# Tuning a nanobody against DarP

The target was the dual-action ribosomal maturation protein DarP, from Idiomarinaceae: MQRDNQDEHLDDGDLSKTQLKRHSQDMHDLGVKLVKMGSNGLKQIPLDDETFAAVKLAKKIENKREGYRRQLQLVAKLLRQRDTAPILAAIDELENRALYQAAHFHALEKWRDRVINQGDDAIQELLDVYPHGDRQQLRQYARQAAKELEQNKPPAASRALFKYIRSLSESST

The starting binder was this nanobody: QVQLVESGGGLVQAGGSLRLSCAASGFISLVSEVAWYRQAPGKEREWVAAIFTSDGRTKYADSVKGRFTISRDNAKNTVYLQMNSLKPEDTAVYYCYVLGWEDYWGQGTQVTVSA

Computed backbone of the complex, before any changes:
Amino acid sequence: MQRDNQDEHLDDGDLSKTQLKRHSQDMHDLGVKLVKMGSNGLKQIPLDDETFAAVKLAKKIENKREGYRRQLQLVAKLLRQRDTAPILAAIDELENRALYQAAHFHALEKWRDRVINQGDDAIQELLDVYPHGDRQQLRQYARQAAKELEQNKPPAASRALFKYIRSLSESST
Amino acid sequence: QVQLVESGGGLVQAGGSLRLSCAASGFISLVSEVAWYRQAPGKEREWVAAIFTSDGRTKYADSVKGRFTISRDNAKNTVYLQMNSLKPEDTAVYYCYVLGWEDYWGQGTQVTVSA
Repeated sequence: MQRDNQDEHLDDGDLSKTQLKRHSQDMHDLGVKLVKMGSNGLKQIPLDDETFAAVKLAKKIENKREGYRRQLQLVAKLLRQRDTAPILAAIDELENRALYQAAHFHALEKWRDRVINQGDDAIQELLDVYPHGDRQQLRQYARQAAKELEQNKPPAASRALFKYIRSLSESST
Repeated sequence: QVQLVESGGGLVQAGGSLRLSCAASGFISLVSEVAWYRQAPGKEREWVAAIFTSDGRTKYADSVKGRFTISRDNAKNTVYLQMNSLKPEDTAVYYCYVLGWEDYWGQGTQVTVSA
């Protein structure tokens, strides 16, 4: 008796109206996410040509209320008609890469500040991480940055130091 | 292509105030420093003020200290230069500069201070 209900319950081929509504909203939310994405990031998402063109048009007309709304509906429709797992995986990879980049950028800022404030001790620690760095160049930037601060000059050496450390991080072998 | 857009320039009488804004038209996700520069006709571009995003500290050229204030609205990702007690010597094109992964310069906004 109860097994007949379980057999009907186990018929997983049918989606409820609630599940279909949730899926439609998820595809709309994914469409909005793609439209809000930067152009370089969007190129890395494995979109078919039709969906890519639809997203690009939506980005272009974002300030045209009715046209934008209809274009978002088209994007969501196209997404509902395909496998979105590769799209979601690519978005996740981009977001993880963005988090890593942000942490790396903040580490470069900390290195710059430490080299200026702590001199040779911080320079040695930096060279332990980036052995191809030029110790004398780092000392020159640190001295020039300290002089700029003392003389209330624009922070040109601090900027050059940041760029130099960034270049070391980009050429690691 | 990212562009910095300055706004808020104009004509003002000596002793007046203006607020300049600097915003990016595109994607600049990581910023270490924002600065303002200015260039009067026939003169070299000169530094005016800077704000560092890591700790929010600010620096000012001696010629504007006490009159100008640089600030940042993190929610809008916009940097401002409040210019008070303006003098005719402050007349210049004002440029926004951003240090991030790359250097960015704005197009400039004209500030004119009449005697």

The site combined helical target residues around F105, E109 and R159 to R166 with a loop from N152 to P155. The binder's CDR1 faced F105 and E109, its CDR2 and framework met the loop, and its CDR3 reached from H104 across to K163.

All structures and binding outcomes here came from computer prediction, and none was measured. Changed positions are always the binder's, numbered sequentially rather than by an antibody scheme.

## The R159 patch and CDR2

Trial 1 changed L to Y at position 99, where the CDR3 leucine lay against target R159, F162 and K163. This was predicted to be neutral for binding, so the running best stayed. The tyrosine hydrogen-bonded to the backbone of R159 but lost F162, and binder S32 left target F105. The gains and losses may have cancelled.

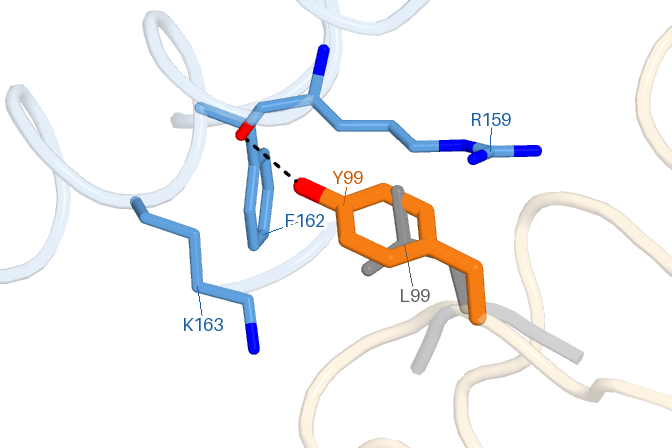
L to Y at position 99 with target R159, F162 and K163, showing the old side chain in gray, the new in orange and target residues in blue. The close-ups each come from a single predicted structure, whose polar contacts are dashed; a bond that most other predictions lack is treated as absent in the text.

Trial 2 changed K to P at position 59, removing a hydrogen bond to the backbone of target K153, and L to F at position 99, on the same patch as before. The pair seemed to help predicted binding and was carried forward. P59 made no lasting contact, F99 kept the leucine's partners, and binder S32 again left F105. The ring may have fitted better, or losing a lysine may have suited this basic surface, but neither change was tested alone.

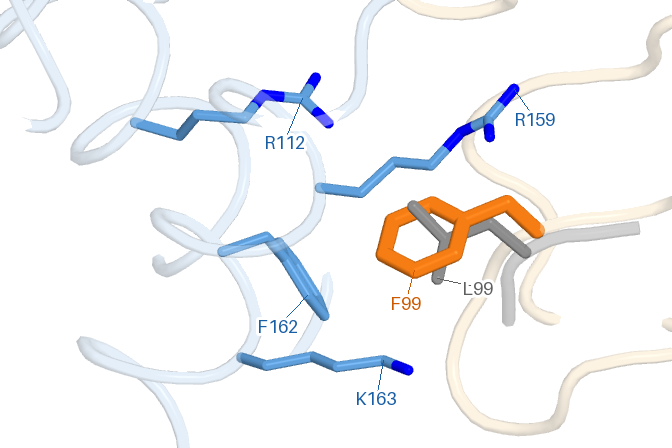
L to F at position 99 with target R159, F162 and K163.

Trial 3 changed S to D at position 29, F to W at position 52 and S to A at position 54. S29 had no stable partner, F52 rested on target P155, and S54 hydrogen-bonded to target D113. Against the running best, the variant's modelled binding was inferior. D29 stayed unengaged, W52 added target L149, and binder E33 reached P155, but A54 only brushed D113. Losing the serine's hydroxyl plausibly outweighed the extra packing.

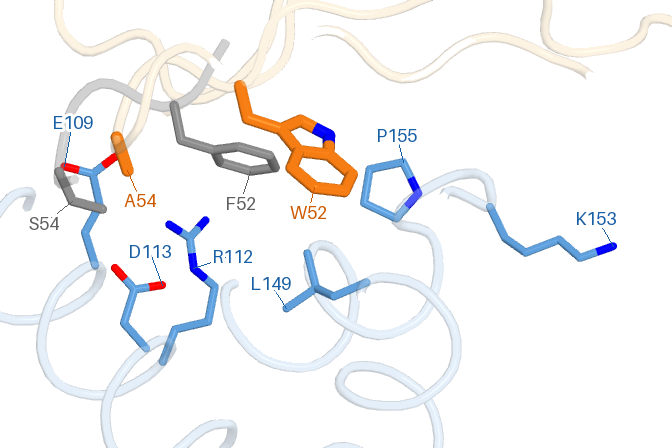
F to W at position 52 and S to A at position 54 with target D113, L149 and P155.

## CDR1 and the F105 helix

Trial 4 changed L to I at position 30 and S to R at position 32. L30 sat against target Q101, A102 and F105, while S32 hydrogen-bonded to target E109 and R112. Predicted affinity fell sharply. R32 formed a salt bridge with E109 and touched F105, but the R112 bond vanished, I30 lost A102, and the binder shifted, bringing its S29 and W101 to target Q101. Arginine was probably too long here, salt bridge or not.

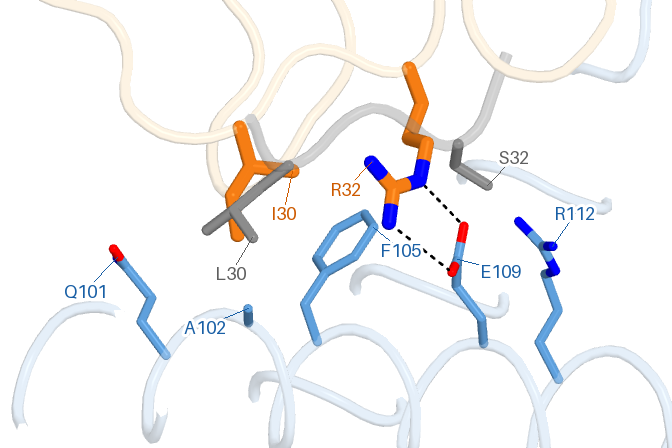
L to I at position 30 and S to R at position 32 with target A102, F105, E109 and R112.

Trial 5 changed L to K at position 30, on the F105 patch, and S to I at position 54, the partner of target D113. These were predicted to be strongly detrimental, and the binder could not be placed reliably. A charge on a largely nonpolar patch and a hydrocarbon beside an aspartate were both plausible causes.

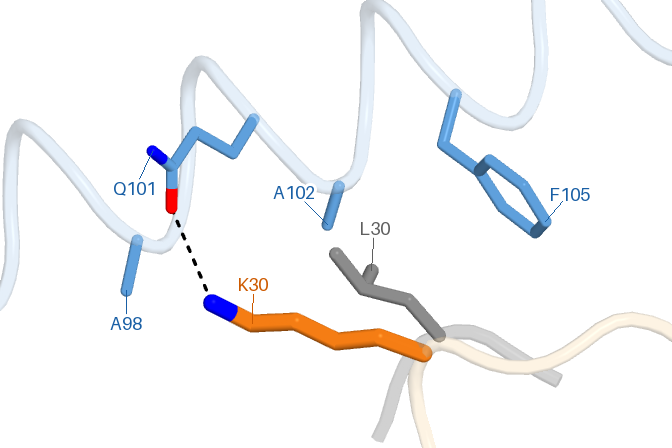
L to K at position 30 with target Q101, A102 and F105.

Trial 6 changed only L to F at position 30, against target Q101, A102 and F105. This appeared to hurt binding in the prediction. The ring kept the same partners, and binder S54 gained packing on target E109, so the contacts did not explain the loss. Leucine's shape may simply have fitted better.

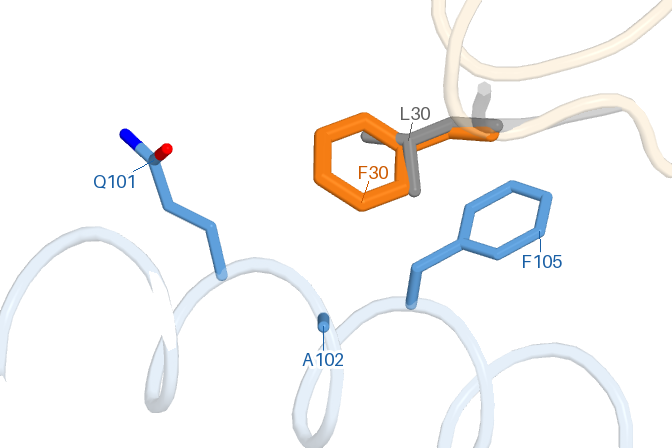
L to F at position 30 with target Q101, A102 and F105.

Trial 7 changed S to K at position 32, replacing the hydroxyl that bonded to target E109 and R112. Computed binding was far inferior to the running best, with no dependable docking arrangement. Although lysine could pair with E109, it likely crowded the spot and repelled R112, echoing the arginine result.

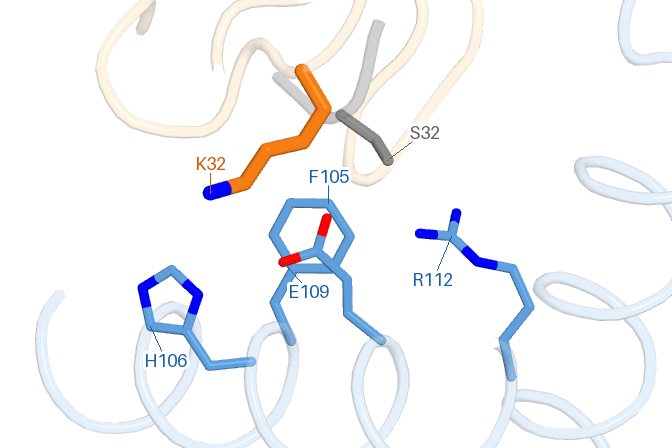
S to K at position 32 with target F105, E109 and R112.

## Where CDR3 met the target

Trial 8 changed G to R at position 100, where glycine only grazed target F105 and F162. Expected affinity dropped steeply, and the binding mode became uncertain. Light contact need not mean spare room: glycine may have let the loop approach closely, or bend in a way other residues resist.

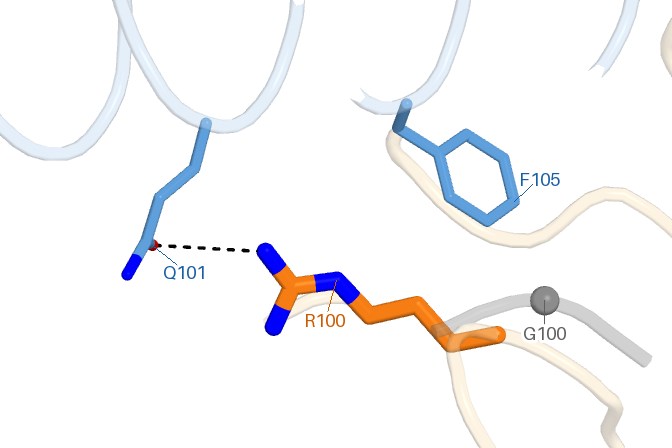
G to R at position 100 with target Q101 and F105.

Trial 9 changed L to M at position 30, F to Q at position 99 and G to I at position 100. L30 and G100 bordered target F105, and F99 covered target R159, F162 and K163. The combination was predicted to be very harmful and gave no trustworthy complex. Replacing the glycine was a likely cause given trial 8, though the others could have contributed.

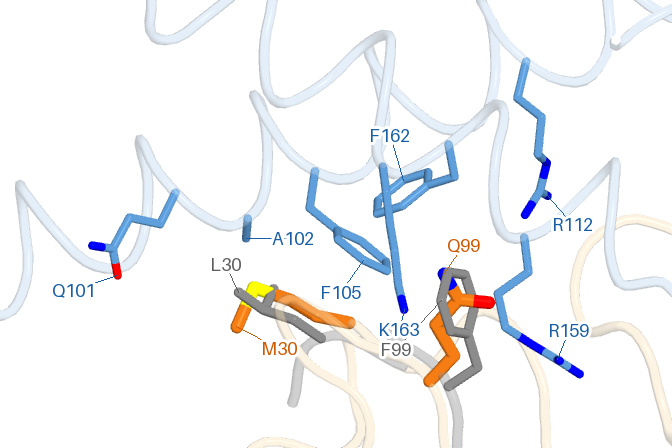
L to M at position 30 and F to Q at position 99 with target F105, R159, F162 and K163.

Trial 10 changed L to Y at position 30, F to L at position 52 and F to L at position 99. The old residues lay on target F105, P155 and F162 respectively, among other partners. Modelled binding seemed to suffer badly, and no convincing placement emerged. Leucine at 99 had docked in the starting design, so suspicion fell more on the ring added at 30 or the one removed at 52.

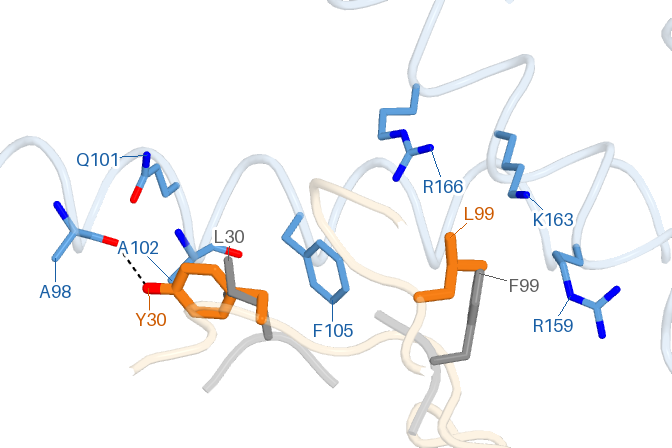
F to L at position 99 and L to Y at position 30 with target A102, F105, R159 and K163.

Trial 11 changed A to T at position 35, which had scarcely reached target R159. Predicted binding was indistinguishable from the running best, and the change was not kept. The threonine hydrogen-bonded to R159, but that may only have repaid the cost of taking a hydroxyl out of water.

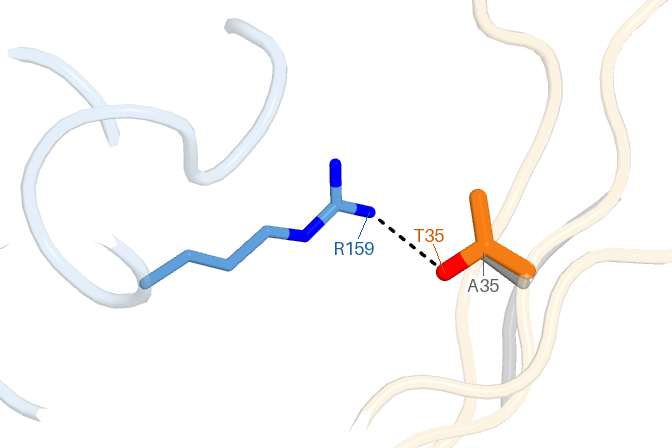
A to T at position 35 with target R159.

Trial 12 changed S to A at position 32, R to S at position 57 and G to N at position 100. S32 bonded to target E109 and R112, R57 skimmed target L149, and G100 lay close to target F105 and F162. Computed affinity decreased greatly, leaving the binder's position unresolved. Either losing the hydroxyl at 32 or adding a side chain at 100 could have accounted for it.

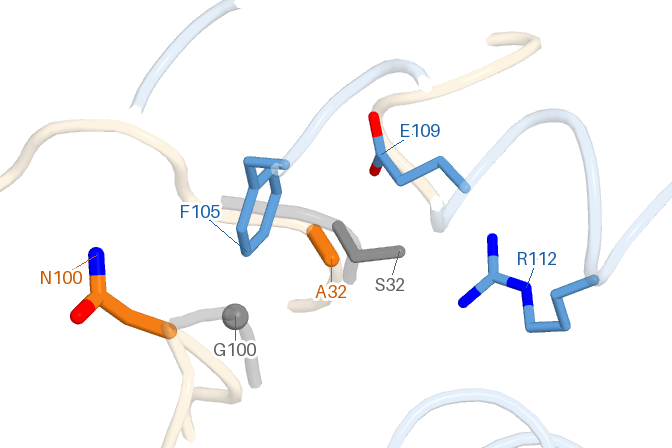
S to A at position 32 and G to N at position 100 with target F105, E109 and R112.

Trial 13 changed D to E at position 103, which formed a salt bridge with target K163. This was predicted to be beneficial and joined the running best. The bridge persisted, and the backbone of binder Y60 regained a hydrogen bond to target N152. Glutamate's extra reach probably allowed a more comfortable pairing.

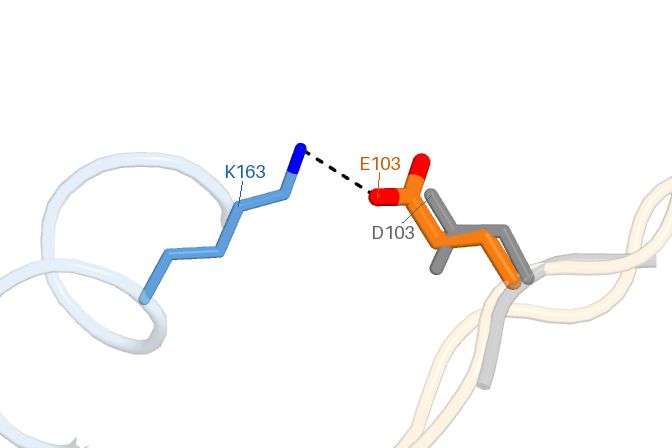
D to E at position 103 with target K163.

## Around F105, E109 and D113

Trial 14 changed L to M at position 30, V to T at position 31 and W to Y at position 101. L30 occupied its usual patch, V31 lightly touched target F105 and E109, and W101 spanned target H104, F105, L108 and R166. The set looked very damaging to predicted binding. M30 kept its partners and T31 stayed marginal, but Y101 packed only against F105, though its backbone still bonded to R166. Binder S32 picked up R112 while Y60 lost N152. The smaller ring's reduced coverage was the likeliest cause.

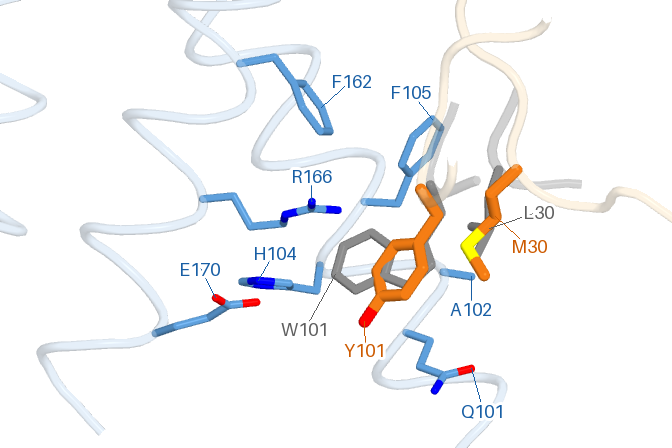
W to Y at position 101 and L to M at position 30 with target H104, F105 and R166.

Trial 15 changed S to T at position 32, R to L at position 57 and F to V at position 99. S32 now bonded only to target E109, R57 hardly met target L149, and F99 lay across target R159, F162 and K163. Modelled binding was superior, making this the running best. T32 bonded to both E109 and R112 and packed against F105, while L57 settled onto L149. Binder W47 gained target K153 and P155, and F52 gained R112, although V99 nearly lost contact. Threonine's added methyl and leucine's nonpolar fit plausibly helped, but no change was isolated.

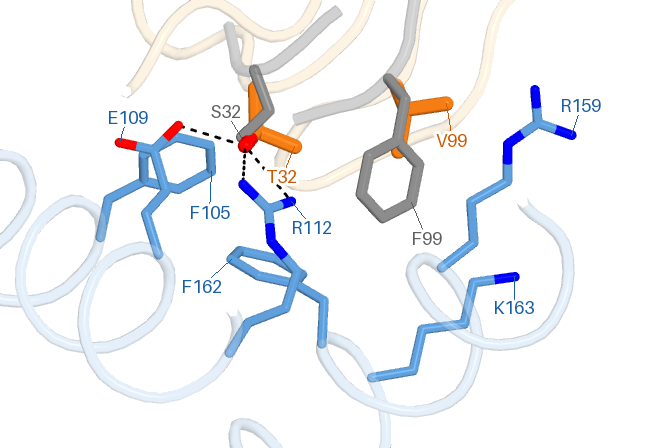
S to T at position 32 and F to V at position 99 with target F105, E109, R112 and R159.

Trial 16 changed V to I at position 31, S to Y at position 54 and E to D at position 103. V31 brushed target F105 and E109, S54 hydrogen-bonded to target R112 and D113, and E103 paired with target K163. Predicted affinity declined heavily. I31 stayed peripheral, D103 kept the bridge, and binder V99 gained packing on target R159. Y54 lay along target E109, K110 and D113 without serine's hydrogen bonds. That loss probably added to the cost of undoing trial 13.

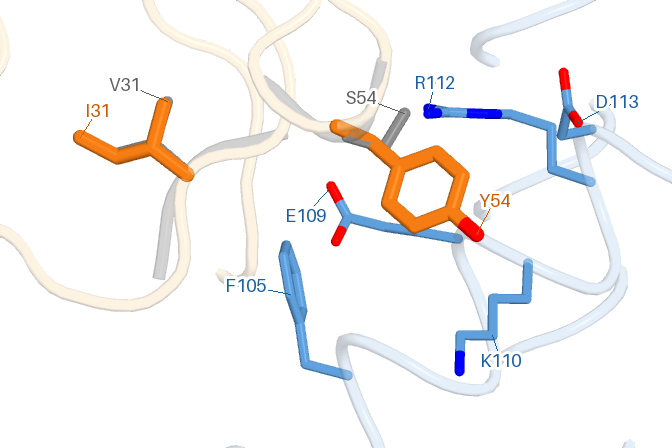
S to Y at position 54 and V to I at position 31 with target E109, R112 and D113.

## The interface as a whole

The overall best came from trial 15, with a confidently modelled interface and far better predicted binding than the start. It carried T32, L57, P59, V99 and E103: QVQLVESGGGLVQAGGSLRLSCAASGFISLVTEVAWYRQAPGKEREWVAAIFTSDGLTPYADSVKGRFTISRDNAKNTVYLQMNSLKPEDTAVYYCYVVGWEEYWGQGTQVTVSA

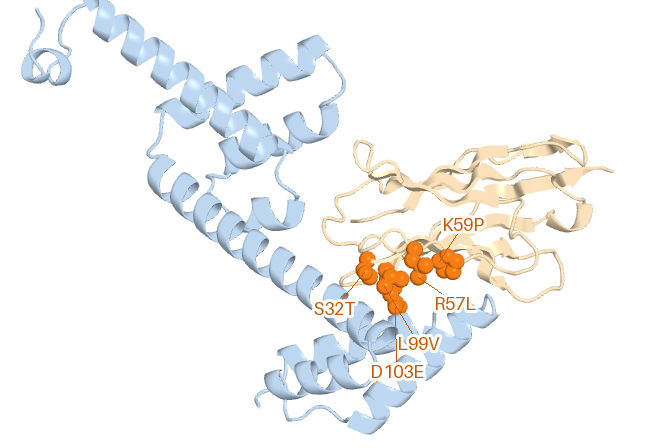
The final complex, with the target in pale blue, the binder in pale orange and side chains differing from the start as orange spheres.

The predictions favored nonpolar cover around target F105, from leucine at binder position 30 and tryptophan at 101, with glycine at 100. They favored small hydroxyl side chains at 32 and 54 facing target E109, R112 and D113, and glutamate over aspartate at 103 for target K163. Binder E33, Y37 and Y97 held target R159, and W47, F52 and L57 covered the target loop and L149, though none of these was varied alone. Position 99 tolerated several hydrophobic or aromatic residues.

The predictions argued against long positive side chains at 32, rings at 30, any tested replacement of G100, and designs that lost the serine at 54 or shrank W101. A new hydrogen bond or salt bridge did not by itself ensure better predicted binding.